# A nanobody against a HEPN AbiU2-like protein

The surface this nanobody covers belongs to a HEPN AbiU2-like domain-containing protein from Gammaproteobacteria. It is mostly helical, with one adjoining loop, and mixes acidic and amide side chains with aromatic rings. Every structure and outcome here is a computed prediction, with no laboratory measurement behind it.

Target sequence: MAKHMLSGSNQKRYFARFYLEAIENMEHDESVINRKALLAAHRESCLFHLVGAYRCFIWEVANTYDEPYDGSTSLGEFLQQASDRGKSISELQRVYQLESNQGSWLNDMIRVWQQINQVNPQANSTPKEAVNLNAIEVRVMTDIDEFAQLHDWYNNLSNMIDEIRQLLSEW

Starting nanobody: QVQLQESGGGLVQPGGSLRLSCAASGDVSSIFSMGWYRQSPGKQRELVATILSGGQAYHVYSVKGRFTISRENAKNAWYLQMNSLKPEDTGVYYCHASLRSFSNSWGQGTQVTVSS

Folding the sequences together gives this model.
Amino acid sequence: MAKHMLSGSNQKRYFARFYLEAIENMEHDESVINRKALLAAHRESCLFHLVGAYRCFIWEVANTYDEPYDGSTSLGEFLQQASDRGKSISELQRVYQLESNQGSWLNDMIRVWQQINQVNPQANSTPKEAVNLNAIEVRVMTDIDEFAQLHDWYNNLSNMIDEIRQLLSEW
Amino acid sequence: QVQLQESGGGLVQPGGSLRLSCAASGDVSSIFSMGWYRQSPGKQRELVATILSGGQAYHVYSVKGRFTISRENAKNAWYLQMNSLKPEDTGVYYCHASLRSFSNSWGQGTQVTVSS
Repeated sequence: MAKHMLSGSNQKRYFARFYLEAIENMEHDESVINRKALLAAHRESCLFHLVGAYRCFIWEVANTYDEPYDGSTSLGEFLQQASDRGKSISELQRVYQLESNQGSWLNDMIRVWQQINQVNPQANSTPKEAVNLNAIEVRVMTDIDEFAQLHDWYNNLSNMIDEIRQLLSEW
Repeated sequence: QVQLQESGGGLVQPGGSLRLSCAASGDVSSIFSMGWYRQSPGKQRELVATILSGGQAYHVYSVKGRFTISRENAKNAWYLQMNSLKPEDTGVYYCHASLRSFSNSWGQGTQVTVSS
């Protein structure tokens, strides 16, 4: 019944996987002269598709409840609007709590995505005078390298989607 | 459908070693990546190491140099060699597979306890 909707979030995860594979092949290829810049571009593209898959999935769940979601409002605002119409979307309330929880994988993924998409770099509170500017973006990921972080986000997003789809199929 | 089964957990003293094994069965060719996650008491499950189908392995900073993920294609098996174990490595370790169908498979977990 919702095959087109499911294809949307799956298609974006498929795109993210393309970039994960490309990053793997490129990261250890010393013949690539502009490798650092190309890896940065690929990592940003991978992240773009992960966030896109997440947003498509929010739409997928909202559509199950016959609630309009277009991505123009925050998830919190959307959930309040749905509640005002008498709808309680418990699956998305769980997602919103996770997104709002500092230290969660979802909060981290969205925060990094927002930082990359800022047009005003002065709004970014990252220290500007770091001793090695070359490593500023890498320093944000001191507990995990950038590829492992993207891969972890891919896995967590996929697991969340699987869990919620399973819950919805049990109705 | 991919089934995963872990083994090799146990009780070990600080500084000791363990080797975890994960055997995969079913549609093994559908696996995109394999990983090891761990869950300490009161914490969320966290990535420890991952290996892609191309063979590249990645480890989180806290275990880099001490843990090594590897695979043995002939046996459809993946391993986590854990050396120089610390009490903070204590937890339940899960084998995880990401499938090309976007499904995930998890093992049941194996307990690792590092204590004096």

Numbering runs sequentially along each chain rather than by an antibody scheme. Initially, the binder's CDR1 loop lies near target R17 and H151, CDR2 near E24 to H28 and F147, and CDR3 near N10 to E21 and N155 to N159. Its framework reaches target T142 to N159. All replacements are in the binder.

## S30D, S101N, F102L and N104Q

Binder S30 and S101 have no steady contacts, F102 lies against target N10, R13, Y14 and R17, and N104 meets target N159. The variant ranks far better than the start and is carried forward.

L102 leaves target R17 but gains a backbone hydrogen bond to R13. The longer Q104 adds target S158 and a backbone-mediated bond to D162, while N101 only grazes the target and D30 stays clear. CDR3 probably sits better, though no single replacement can be credited.

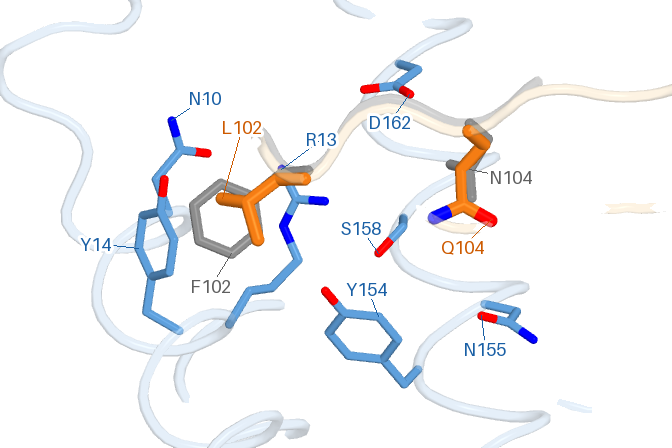
F102L and N104Q near target R13, Y14 and D162, with old side chains gray, new ones orange and target residues blue. Only one of the repeated predictions is pictured each time, with dashes for its possible hydrogen bonds; the description keeps to bonds found in a majority of the models.

## G54R, Y58K and L102I

Binder G54 grazes target E24, Y58 rests against F147 and A148, and L102 covers N10, R13 and Y14. This combination scores far below the best design so far.

I102 keeps leucine's contacts, and K58 forms a salt bridge with target E27. However, binder L52 loses target H151, and binder R100 approaches the like-charged target R17. The salt bridge may not repay these changes and the lost ring.

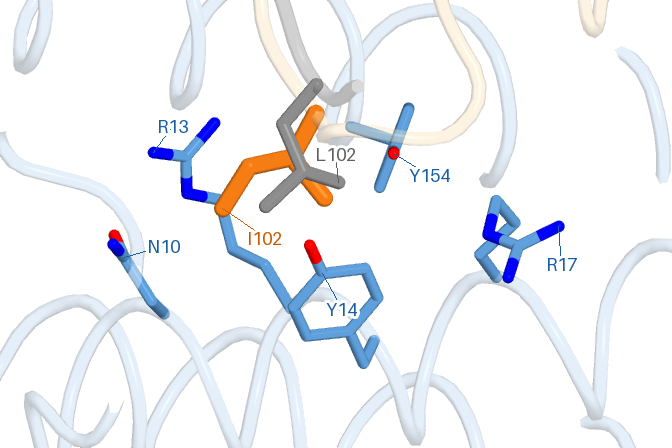
L102I beside target N10, R13 and Y14.

## G54L

Binder G54, lacking a side chain, only brushes target E24. Leucine is expected to enhance affinity, and it is kept.

L54 lies against target E24 and N25, and both it and binder S53 gain hydrogen bonds to E24. Leucine probably covers the nonpolar stems of these polar residues and steadies CDR2.

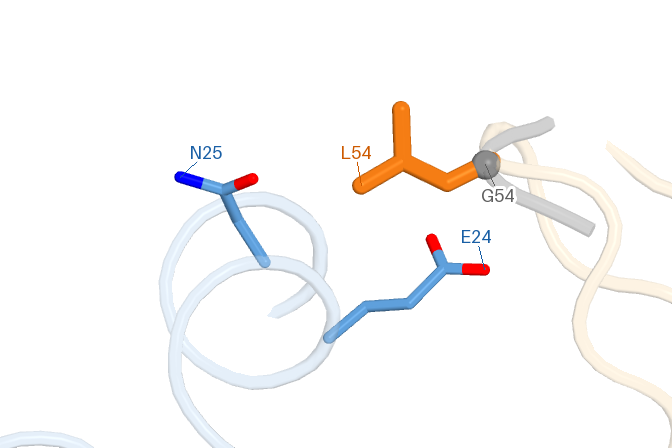
G54L beside target E24 and N25.

## L52G, L54K, Q56G and Q104S

Binder L52 contacts target E24, F147 and H151, L54 meets E24 and N25, Q56 hydrogen-bonds to H28, and Q104 reaches D162. The variant ranks far worse.

K54 preserves leucine's contacts, but the glycines give up target F147, H151 and H28, and S104 retains only N159. Shortening several side chains together likely strips too much from the interface.

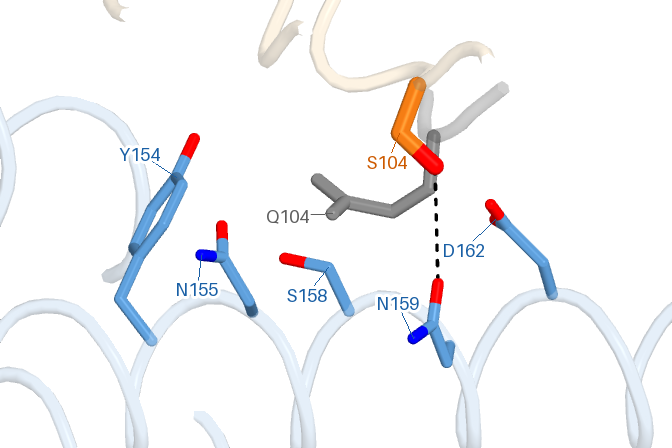
Q104S near target S158, N159 and D162.

## L52G

Binder L52, between target E24, F147 and H151, now changes alone. Predicted affinity is about unchanged, and leucine stays.

G52 makes only glancing contact, and binder S33 loses its bond to target H151. Despite its contacts, this leucine seems to bring little net benefit.

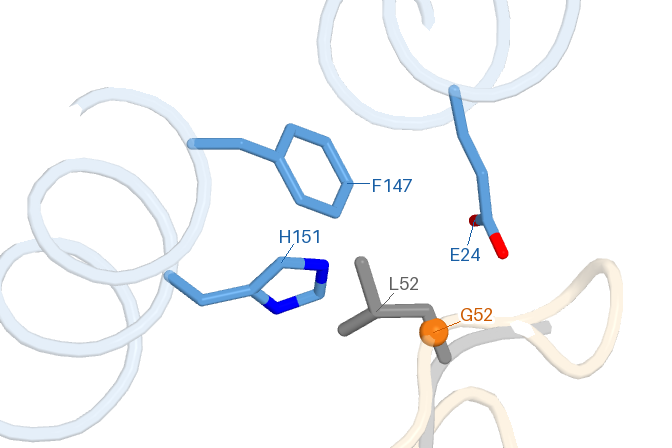
L52G among target E24, F147 and H151.

## Q56Y

Binder Q56 touches target E24 and hydrogen-bonds to H28. Tyrosine scores below the best design so far and is not adopted.

Y56 trades target H28 for F147 and a bond to D145, while binder Y37 loses its bonds to target D152 and N155. Accommodating the ring may shift the binder at the framework's expense.

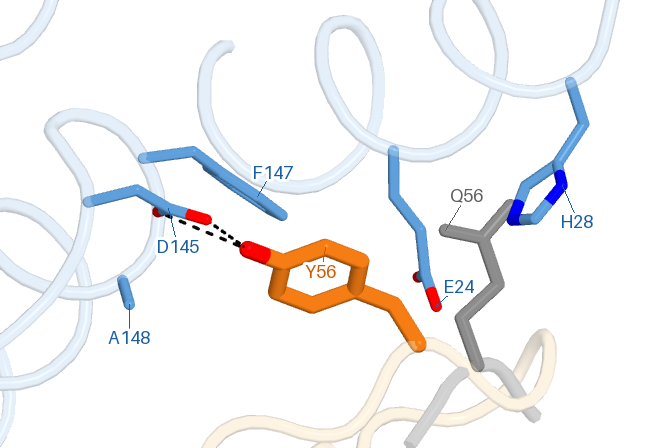
Q56Y near target H28, D145 and F147.

## S53N, G55D and L102F

Binder S53 hydrogen-bonds to target E24, G55 skims it, and L102 has its backbone bond to target R13. Together these replacements are expected to reduce affinity greatly.

N53 switches to target E21, F102 lacks the R13 bond, and D55 brings negative charge near target E24. Any of these could contribute.

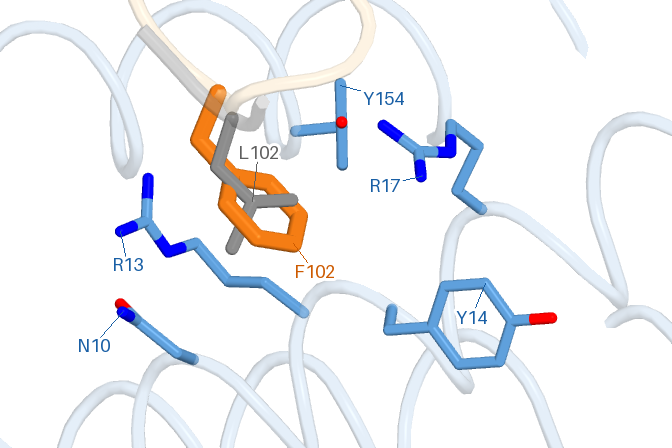
L102F beside target R13, Y14 and R17.

## S33A, Q56G, L102E and S103R

Binder S33 bonds to target H151 and Q56 to H28, L102 covers N10, R13 and Y14, and S103 grazes D162. The variant ranks far worse.

No reliable binding arrangement emerges. Removing hydrogen-bonding side chains while charging a nonpolar contact is a plausible cause.

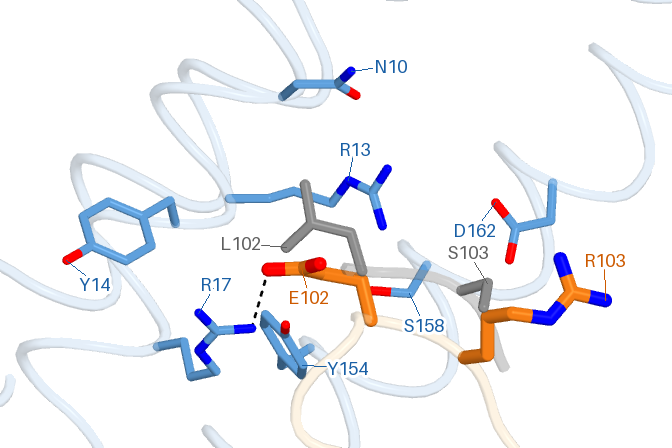
L102E and S103R near target R13, Y14 and D162.

## M34V

Binder M34 makes no lasting contact with the target. Valine scores far below the best design so far.

V34 makes none either, yet binder S53, V60 and Y61 lose contacts with target E24, D143 and I144. This position usually faces a nanobody's core, so a shorter, branched side chain may disturb the interface from within.

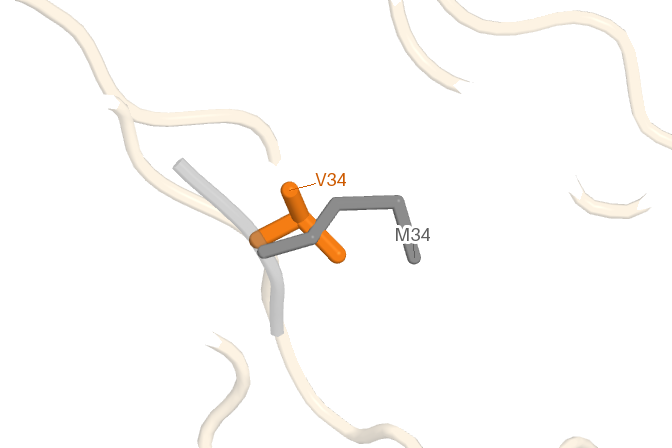
M34V, with no target residue close enough to be drawn.

## L52G, Q56Y and S103G

Binder L52 contacts target E24, F147 and H151, Q56 meets E24 and H28, and S103 brushes D162. The variant ranks better and becomes the best design so far.

Y56 now lies against target E24 and H28, binder L54 gains target E21, and both glycines touch only lightly. Since L52G alone was neutral and Q56Y alone ranked worse, context matters. G52 may make room for tyrosine, although G103 could also contribute.

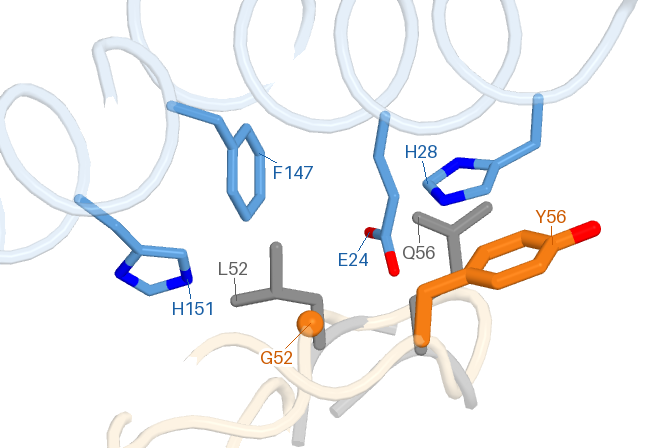
Q56Y and L52G near target E24, H28 and F147.

## L54H

Binder L54 rests against target E21, E24 and N25. Histidine ranks about level, so leucine remains.

H54 keeps these contacts and bonds to the backbone of target E21, while binder S53 loses its bond to that residue. The site appears to accept either a polar or a nonpolar side chain of this size.

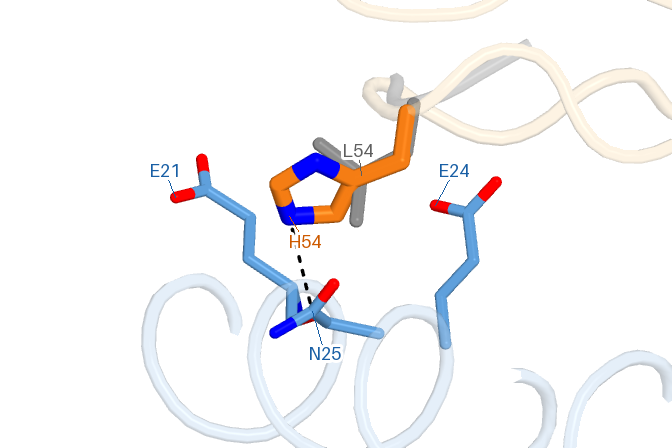
L54H beside target E21, E24 and N25.

## G55N, L102W and Q104R

Binder G55, L102 and Q104 make backbone-mediated hydrogen bonds to target E24, R13 and D162, respectively. A large drop in affinity is predicted.

The variant cannot be placed with confidence. Larger residues may crowd these close approaches, but their effects cannot be separated.

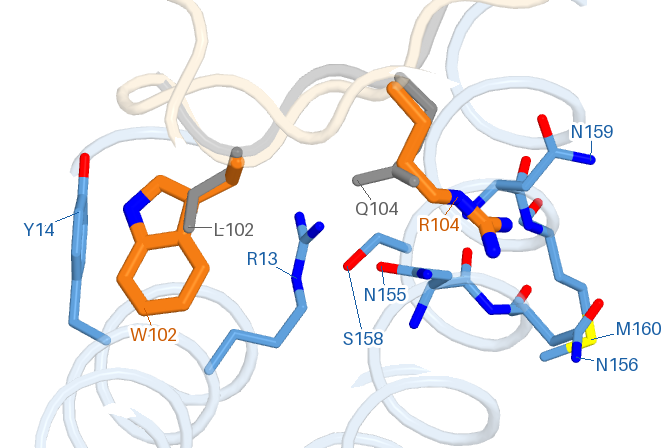
L102W and Q104R laid onto the earlier pose, near target R13, Y14 and N159.

## G52L

Binder G52 lightly touches target E24 and F147. Restoring leucine ranks worse, so glycine stays.

L52 contacts target E24 and H151, but binder L54 loses target E21 and binder Y58 loses target D145. Leucine was neutral alongside Q56 and S103, which suggests that it hinders the remodelled interface in particular.

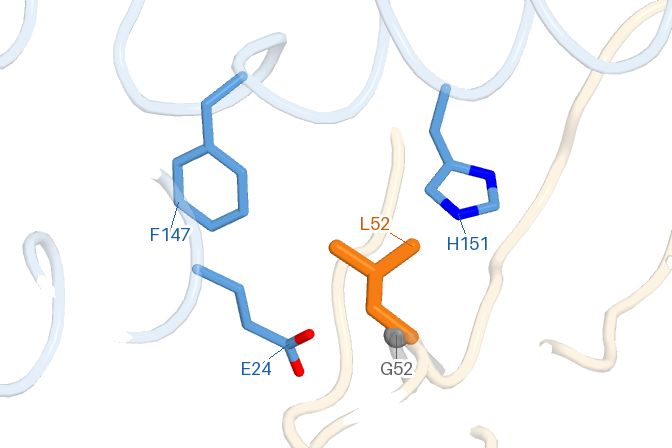
G52L among target E24, F147 and H151.

## F32Q, S53Y, G55F and Y56F

Binder F32 lies against target R17 and H151, while S53, G55 and Y56 all hydrogen-bond to target E24. The variant scores far below the best design so far.

The binder adopts another orientation, with Q32 at target W105 and F56 at target N159. Bulky rings at 53 and 55 may prevent CDR2 from hugging target E24.

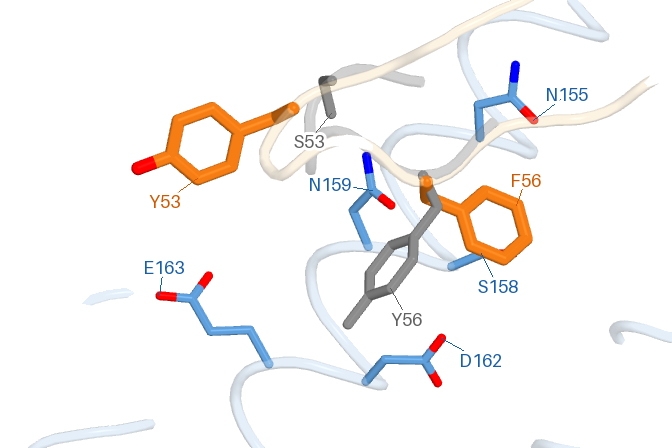
Y56F and S53Y near target N159, with the old binder laid onto the new pose.

## Y58L, H96W, R100W and L102Y

Binder Y58 bonds to target E27, H96 touches N155, and the backbones of R100 and L102 bond to R17 and R13. These replacements are expected to reduce affinity sharply.

No dependable complex is predicted. Added aromatic bulk may overfill the CDR3 site, and leucine cannot supply tyrosine's hydrogen bond.

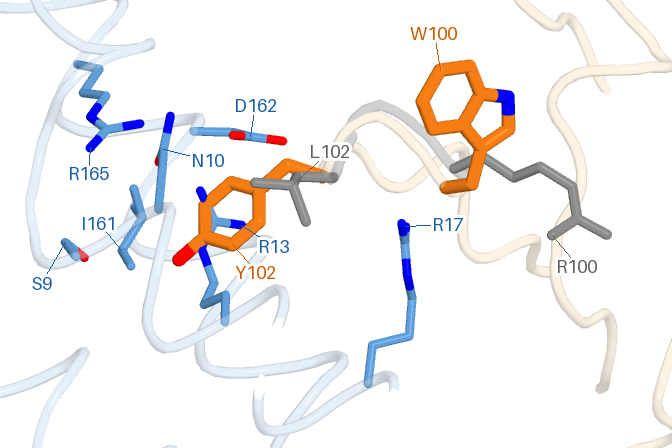
L102Y and R100W laid onto the earlier pose, near target N10, R13 and R17.

## F32M, H96F, S98D and Q104E

Binder F32 contacts target R17 and H151, H96 and S98 lie by N155, and Q104 meets S158 and D162. The variant ranks far worse.

In an altered orientation, M32 moves to target F147, A148 and H151, D98 bonds to target N155, and F96 and E104 lack steady contacts. The added acids may suit the neighborhood of target D152 and D162 poorly.

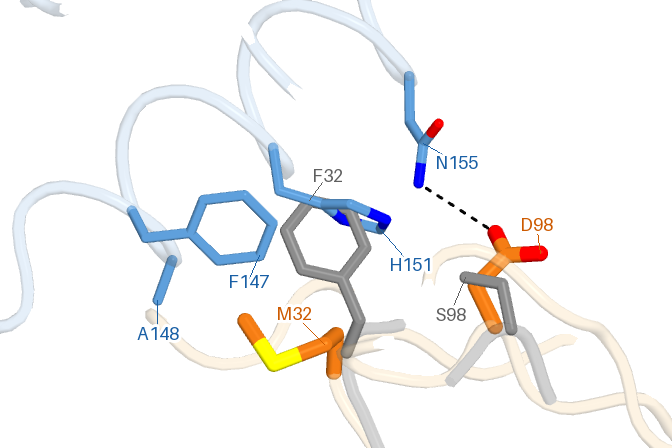
F32M and S98D near target F147, H151 and N155, with the old binder laid onto the new pose.

## What this target wants from a binder

The best design overall carries S30D, L52G, G54L, Q56Y, S101N, F102L, S103G and N104Q. It ranks far better than the start, and its interface is predicted with confidence.

Final nanobody: QVQLQESGGGLVQPGGSLRLSCAASGDVSDIFSMGWYRQSPGKQRELVATIGSLGYAYHVYSVKGRFTISRENAKNAWYLQMNSLKPEDTGVYYCHASLRNLGQSWGQGTQVTVSS

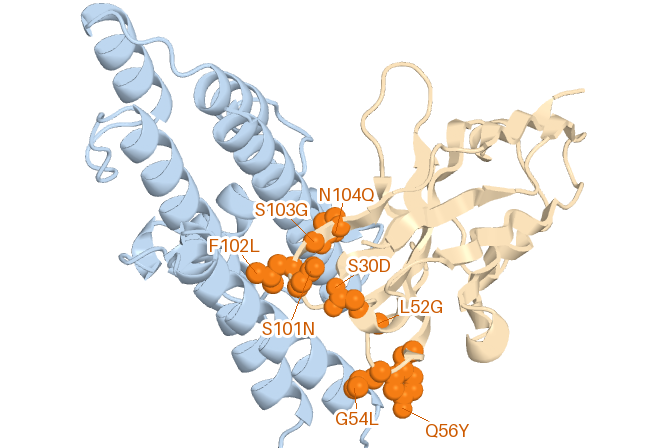
The final complex, with the target pale blue, the binder pale orange and changed side chains as orange spheres.

In CDR2, the predictions favor a loop whose backbone hydrogen-bonds to target E24. Binder position 54 takes leucine or histidine to cover target E21 to N25. Tyrosine at 56, against target H28, is favored in the company of glycines at 52 and 103.

In CDR3, they favor binder L102 against target N10, R13 and Y14, and Q104 reaching target S158 and D162, though neither was tested alone. Binder F32 and S33 at target H151, Y37 at D152 and N155, Y58 at E27 and F147, and Y61 at D143 complete the main aromatic and hydrogen-bonding contacts.

The predictions disfavor valine in place of binder M34 and, less specifically, combinations that enlarge G55, load CDR3 with large rings or place acids beside the target's acidic residues.